The target was Hsp70-Hsp90 organizing protein 1 from a grass (Poaceae), possibly a single domain of it: MPHYSNRSFCHLKIGAARDALVDANACISLQPDWPKAYYRKGAALMSLKEYKEARNAFMEGLKLDPSNLDIQNAYGEAEEAMIKNHSTGQSVEPLE

The starting binder was a nanobody, numbered here sequentially along its chain: EVQLVESGGGLVQAGGSLRLSCVASGITLSTFQNAWYRQPPGNERDWVATIIYELPLYADSVKGRFTVSRDNAKNTLYLQMNSLEPEDTATYYCWDSKADIWGQGTLVTVSS

Co-folded model of the target and the binder:
Amino acid sequence: MPHYSNRSFCHLKIGAARDALVDANACISLQPDWPKAYYRKGAALMSLKEYKEARNAFMEGLKLDPSNLDIQNAYGEAEEAMIKNHSTGQSVEPLE
Amino acid sequence: EVQLVESGGGLVQAGGSLRLSCVASGITLSTFQNAWYRQPPGNERDWVATIIYELPLYADSVKGRFTVSRDNAKNTLYLQMNSLEPEDTATYYCWDSKADIWGQGTLVTVSS
Repeated sequence: MPHYSNRSFCHLKIGAARDALVDANACISLQPDWPKAYYRKGAALMSLKEYKEARNAFMEGLKLDPSNLDIQNAYGEAEEAMIKNHSTGQSVEPLE
Repeated sequence: EVQLVESGGGLVQAGGSLRLSCVASGITLSTFQNAWYRQPPGNERDWVATIIYELPLYADSVKGRFTVSRDNAKNTLYLQMNSLEPEDTATYYCWDSKADIWGQGTLVTVSS
């Protein structure tokens, strides 16, 4: 079985949010009970301005590690972004 | 002056209920994130529950028995504690994430 060189494969990569999303999904496939992978997925989705999907990813991380303040904060930021986009009556479509 | 003031603690028999309140003054409670922690006698402070906007989160030890809620109009965070057990005995603290401040605590004693 290949041992990925560990954490460098599963780290959020600077620059390309879509590459980071692909990497996070790969980490989830390899270890679906690892909260940090869901945090990284949510962070990539935030960079893509896909706030609902980011919130859902962070929520999955919180199901695994509900006391994690970094994931809690990230969830709150995603929820705030969703509220601002809906509460102003002007939805901003996510950039793809 | 910015502060959080917990109230509602006291002595209760096992199986009983208490409702804790945390009233903020000098700040508006964060719509972002507020939490309850507790410190059992002689032990470290443990996380109990957090509310992030409308999402409540609970420690495994209190799930199904405790409910966290927030009333923004009253600037108050609540913790409803049901089916209390002696292991729930602790000083309970509320916390606001934006101000990063704690209340002074309210003591809950659950007798068997």

The site was a mostly helical surface. Target Leu62 and the loop residues Pro66 and Ser67 lay at one end, and a helix carrying Gln72, Asn73, Tyr75 and Gly76 led to the acidic Glu77, Glu79 and Glu80, with Ile83 beyond. The nanobody met it with CDR1, CDR2 and framework Trp47. All structures and binding effects described here were computed, and none was measured.

The first variant made the CDR2 replacement Tyr53→Lys, removing a ring that lay against target Gly76, Glu79, Glu80 and Ile83. It was predicted to weaken binding greatly, and no reliable complex emerged. Although lysine complements glutamate in charge, it probably could not cover the flat patch at Gly76 as a ring does.

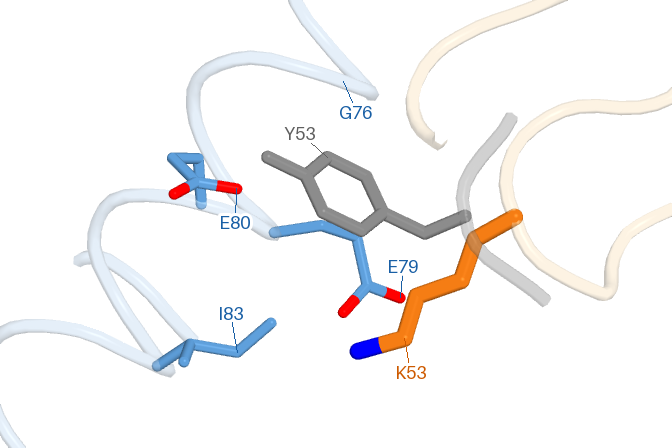
Tyr53→Lys is shown near target Gly76, Glu79, Glu80 and Ile83, with the old side chain gray, the new one orange and target residues blue. Only one of the repeated predictions is pictured each time, with dashes for its possible hydrogen bonds; the text follows the consensus of the predictions, so the two can differ.

Ser97→Tyr enlarged a CDR3 residue that had no lasting contact with the target. The change was predicted to be harmless but no real help, so it was not kept. The ring reached target Asn73, and hydrogen bonds appeared from binder Gln33 to Asn73 and from binder Thr50 to target Gln72. These contacts did not add up to a computed gain.

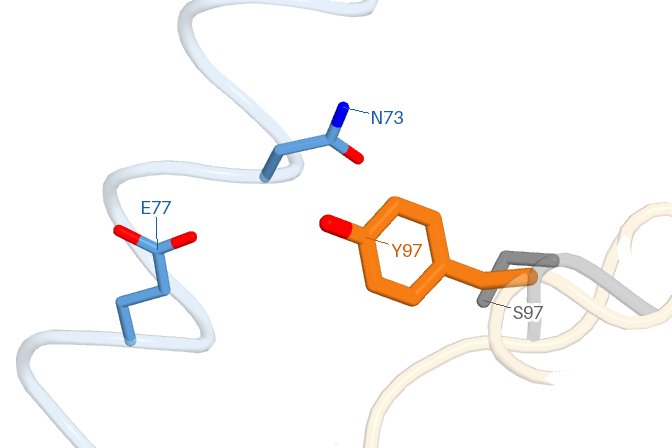
Ser97→Tyr is shown with target Asn73 and Glu77.

Leu55→Gly removed the CDR2 side chain resting on target Tyr75. The calculation strongly disfavored it and could not place the binder with confidence. Glycine offers no hydrophobic cover for the tyrosine and may also have loosened the loop.

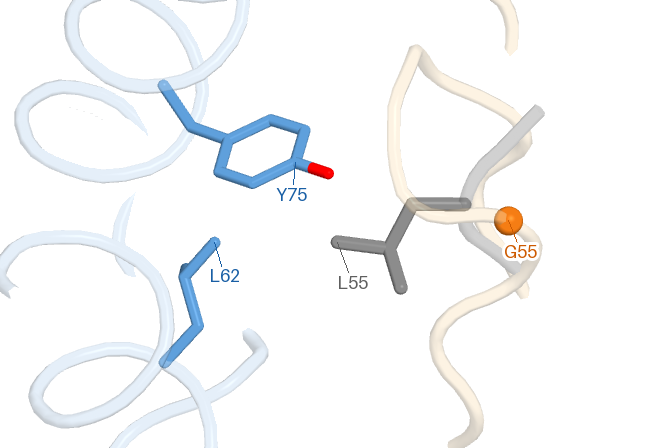
Leu55→Gly is overlaid on the earlier pose, near target Leu62 and Tyr75.

The next variant combined Asn34→Thr in CDR1 with Lys98→Arg and Asp100→Asn in CDR3, none of which had steadily touched the target. The set was expected to help and became the running best. Arg98 formed a salt bridge with target Glu80, while the other two stayed off the interface. Arginine's reach and broad charged tip suit a carboxylate, making it the likeliest contributor, though this variant did not isolate it.

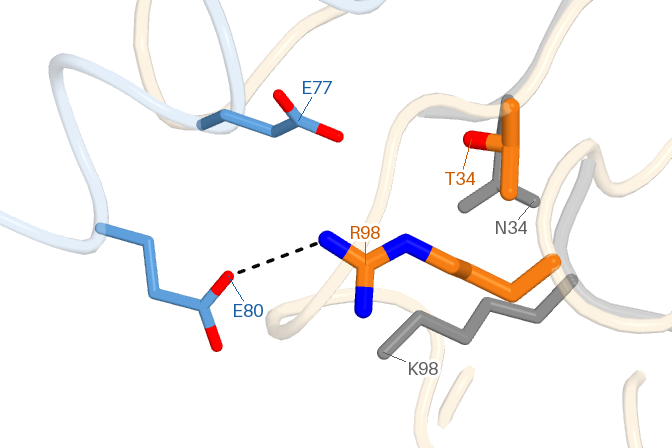
Lys98→Arg and Asn34→Thr are shown with target Glu77 and Glu80.

Thr50→Ser, Tyr53→Ile and Leu55→Ile were tried together in CDR2. Thr50 had touched target Gln72, Tyr53 the patch around Gly76, and Leu55 both Met59 and Tyr75. The result was computed to be highly unfavorable, with no dependable binding mode. Isoleucine is hydrophobic, but its branched shape may have fitted poorly at either position; the blame could not be divided.

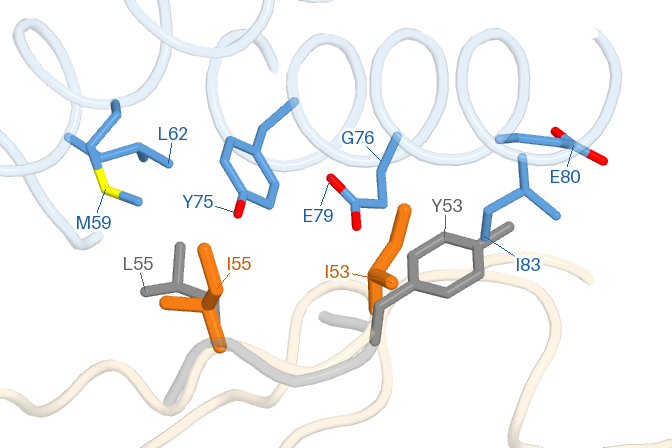
Tyr53→Ile and Leu55→Ile are overlaid on the earlier pose, near target Met59, Tyr75, Gly76 and Ile83.

Gln33→Lys, at a CDR1 residue hydrogen-bonded to target Gln72, was paired with Ser97→Tyr, where serine still made no steady contact. This pair was predicted to strengthen binding and was carried forward. Lys33 donated hydrogen bonds to both Gln72 and Asn73, and Tyr97 leaned on Asn73. Contacts from binder Thr50, Leu55 and Trp95 to target Gln72, Met59 and Leu69, respectively, faded. Since Tyr97 alone had been neutral earlier, the gain probably involved lysine's ability to reach both amides, perhaps with the tyrosine's support.

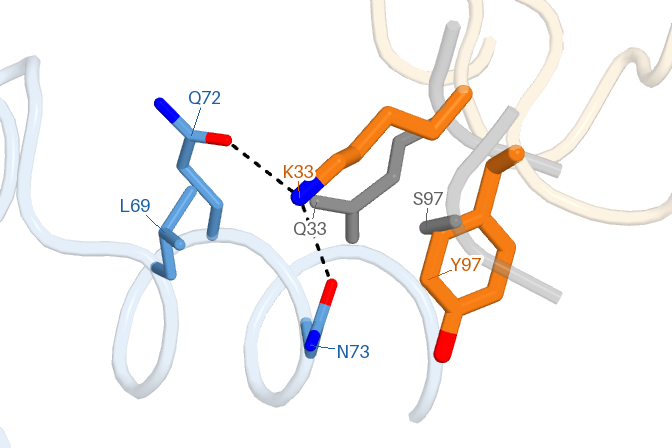
Gln33→Lys and Ser97→Tyr are shown with target Leu69, Gln72 and Asn73.

Asn100→Asp restored the original residue at a CDR3 position clear of the target. It was computed to be neutral, and the running best stood. Aspartate made no steady contact either, suggesting that Asn100 had contributed little to the earlier gain.

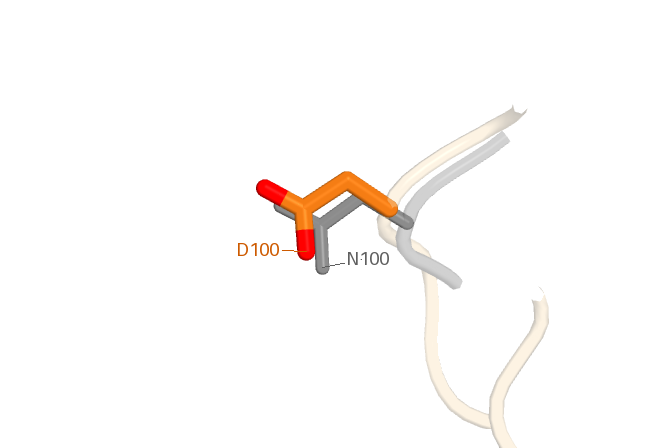
Asn100→Asp is shown, with no target residue near enough to draw.

Lys33→Leu altered the side chain hydrogen-bonded to target Gln72 and Asn73. It was expected to hurt badly. Leucine only grazed those residues and Gly76, and the binder shifted: its Phe32 slid from Asn73 and Glu77 toward Glu79, Glu80 and Ile83, and its Ile52 left Gln72. A hydrogen-bond donor at position 33 thus seemed to hold the binder in register along the helix.

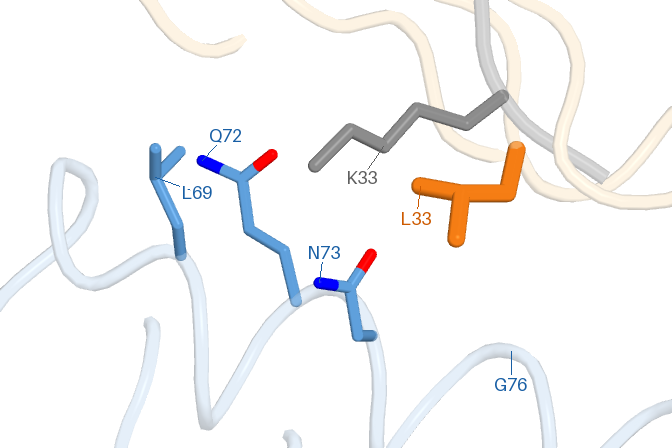
Lys33→Leu is shown with target Leu69, Gln72, Asn73 and Gly76.

Leu57→Pro and Arg98→Lys changed a CDR2 residue touching target Leu62, Pro66 and Gln72, along with the salt-bridge partner of Glu80. Binding was predicted to weaken sharply, and the model found no convincing pose. Lys98 had been compatible with the starting complex, so suspicion fell mainly on proline, which could distort the backbone and lacks leucine's reach.

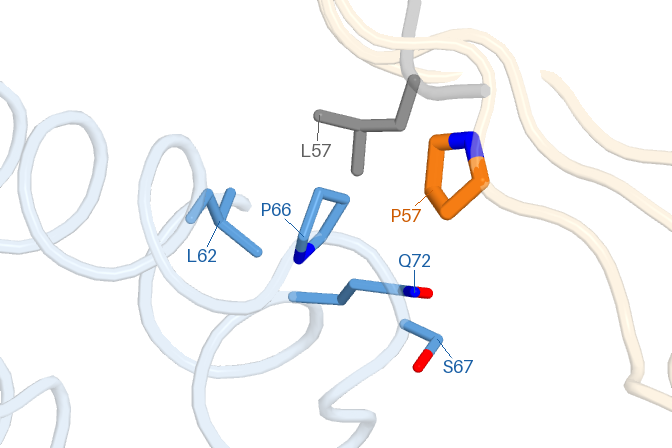
Leu57→Pro is shown with target Leu62, Pro66, Ser67 and Gln72.

Another variant carried Tyr53→Asn, Leu57→Arg and Tyr97→Trp. The old residues had met the target's Gly76 patch, its Leu62 end and Asn73, respectively. The combination was predicted to be very harmful and gave no trustworthy complex. Losing the ring at 53 and putting a charge beside Leu62 were both plausible causes, leaving tryptophan's effect unknown.

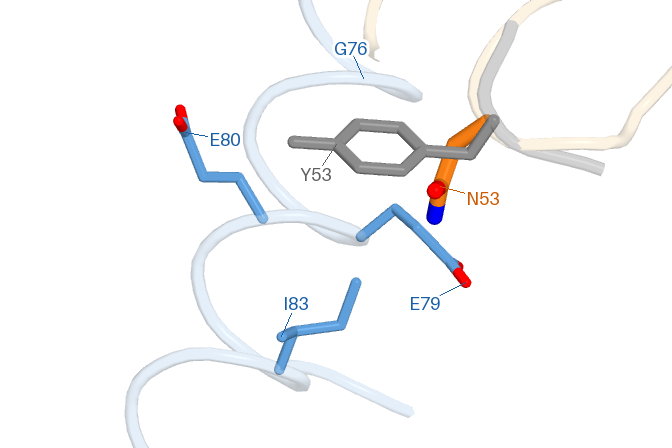
Tyr53→Asn is overlaid on the earlier pose, near target Gly76, Glu79, Glu80 and Ile83.

Thr50→Phe and Tyr58→Glu involved CDR2 residues that only brushed target Gln72 and Pro66, respectively. They were heavily disfavored by the calculation, which left the binder's placement uncertain. Such light contacts did not explain the loss. Phenylalanine may have crowded the interface, or glutamate may have upset the nanobody's local packing.

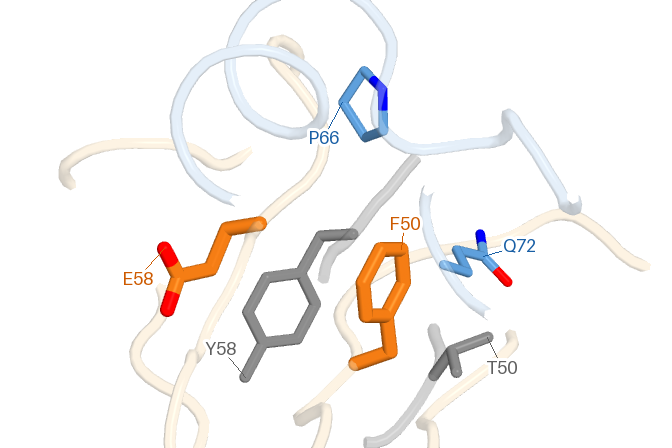
Thr50→Phe and Tyr58→Glu are shown with target Pro66 and Gln72.

Thr31→Pro changed a CDR1 residue with no persistent target contact. It was computed to be favorable, and this variant became the running best. Proline also stayed off the target, but binder Lys33 now nestled against Gln72 as well as hydrogen-bonding to it. Proline restricts the backbone and may have steadied the loop that presents Phe32 and Lys33.

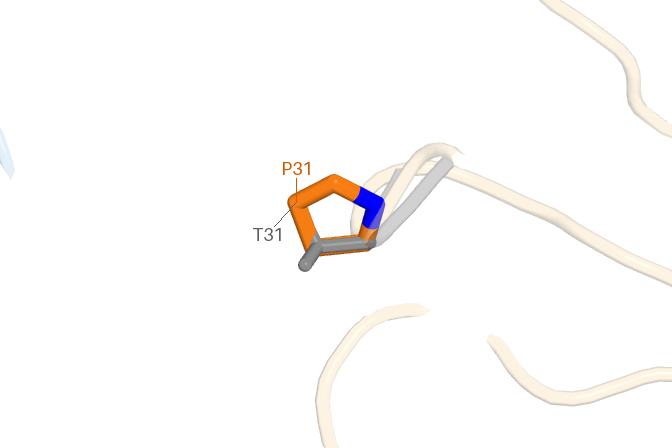
Thr31→Pro is shown, with no target residue close enough to appear.

Phe32→Asp, Thr50→Asp and Tyr53→Glu came together. Phe32 had covered target Asn73, Gly76 and Glu77, Thr50 had skimmed Gln72, and Tyr53 had spanned Gly76 to Ile83. The variant was expected to hurt binding severely, and no credible pose was found. It removed both rings from around Gly76 and brought negative charge toward the target's glutamates, probably adding repulsion to lost packing.

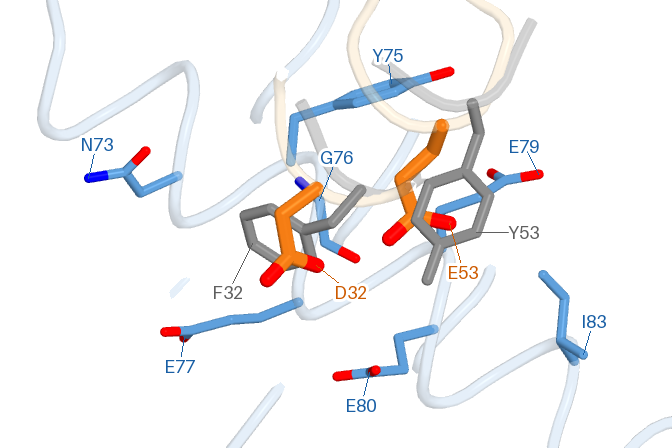
Phe32→Asp and Tyr53→Glu are overlaid on the earlier pose, near target Asn73, Gly76, Glu77, Glu79 and Glu80.

Thr34→Asn and Asn100→Asp returned two noncontacting positions to their starting residues. The calculation showed no clear preference, so the running best was retained. Neither residue engaged the target, which further suggested that Arg98 had supplied the benefit when all three first changed.

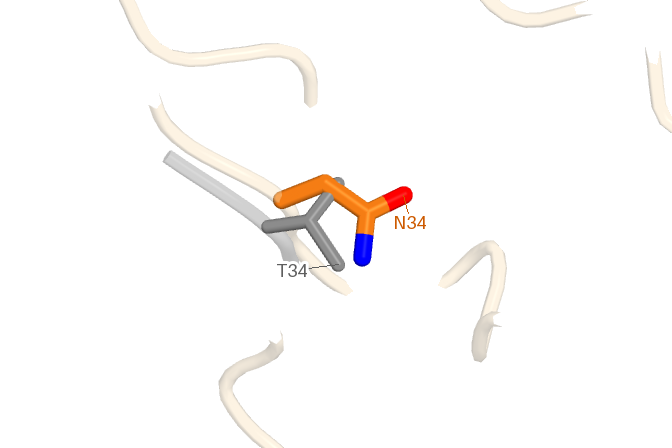
Thr34→Asn is shown, with no target residue within drawing range.

Phe32→Asp was then combined with Ile52→Val and Tyr58→Lys. Phe32 had lain over target Asn73, Gly76 and Glu77, Ile52 had bridged Gln72 and Tyr75, and Tyr58 had just reached Pro66. The predicted effect was strongly harmful. Asp32 made no steady contact, the shorter Val52 kept Tyr75 but lost Gln72, and Lys58 remained marginal at Pro66. Reduced packing at 32 and 52 offered the simplest explanation, though neither was tested alone.

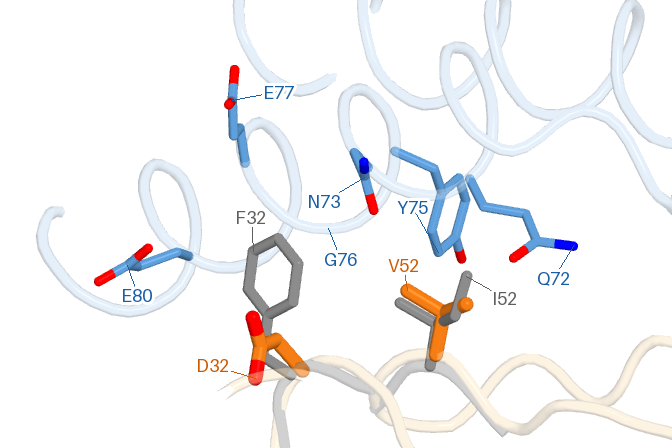
Ile52→Val and Phe32→Asp are shown with target Gln72, Asn73, Tyr75, Gly76 and Glu77.

Phe32→Ile, Tyr53→Asn and Leu55→Asn altered both rings flanking target Gly76 and the leucine on Tyr75. The calculation disfavored this variant by a wide margin and did not settle on a complex. Smaller or more polar side chains presumably left too much of the helix uncovered.

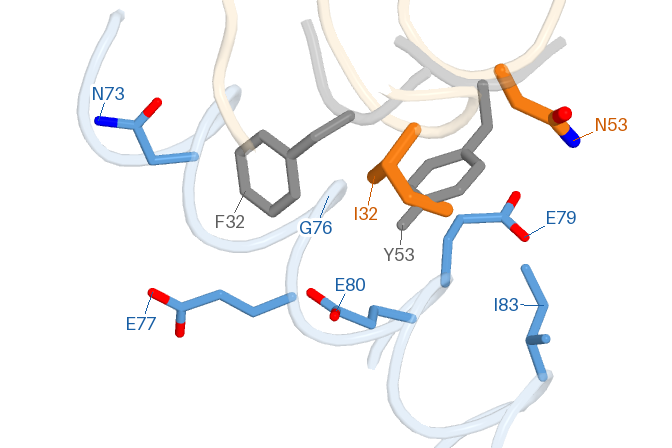
Phe32→Ile and Tyr53→Asn are shown with target Asn73, Gly76, Glu77, Glu79, Glu80 and Ile83.

The overall best carried Thr31→Pro, Gln33→Lys, Asn34→Thr, Ser97→Tyr, Lys98→Arg and Asp100→Asn. It had a confidently modelled interface and was predicted to bind far better than the start: EVQLVESGGGLVQAGGSLRLSCVASGITLSPFKTAWYRQPPGNERDWVATIIYELPLYADSVKGRFTVSRDNAKNTLYLQMNSLEPEDTATYYCWDYRANIWGQGTLVTVSS

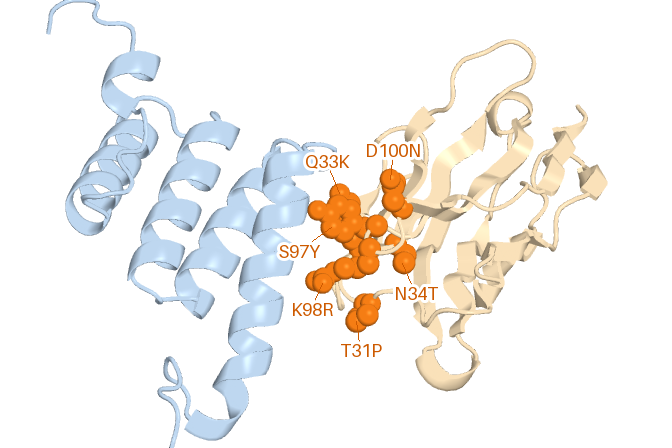
The final complex is shown with the target pale blue, the binder pale orange and side chains differing from the start as orange spheres.

Overall, the predictions favored keeping the nanobody's hydrophobic face and refining its surroundings. That meant aromatic Phe32 and Tyr53 around target Gly76, Ile52 and Leu55 on target Tyr75, and Leu57 by target Leu62, with the untested Trp47 against target Pro66 and Ser67. Support was most direct for Tyr53 and Leu55, which were each replaced alone. The polar part of the site favored a long hydrogen-bond donor, Lys33, for target Gln72 and Asn73, and probably Arg98 for target Glu80. Proline was favored at binder position 31, Tyr97 was compatible beside target Asn73, and positions 34 and 100 seemed indifferent to the residues tried. The calculations argued against trading the rings for charged or smaller residues, stripping the side chain from 55, or making 33 hydrophobic. Less directly, they also warned against acids facing the target's glutamates, bulk at 50, and proline or charge at 57.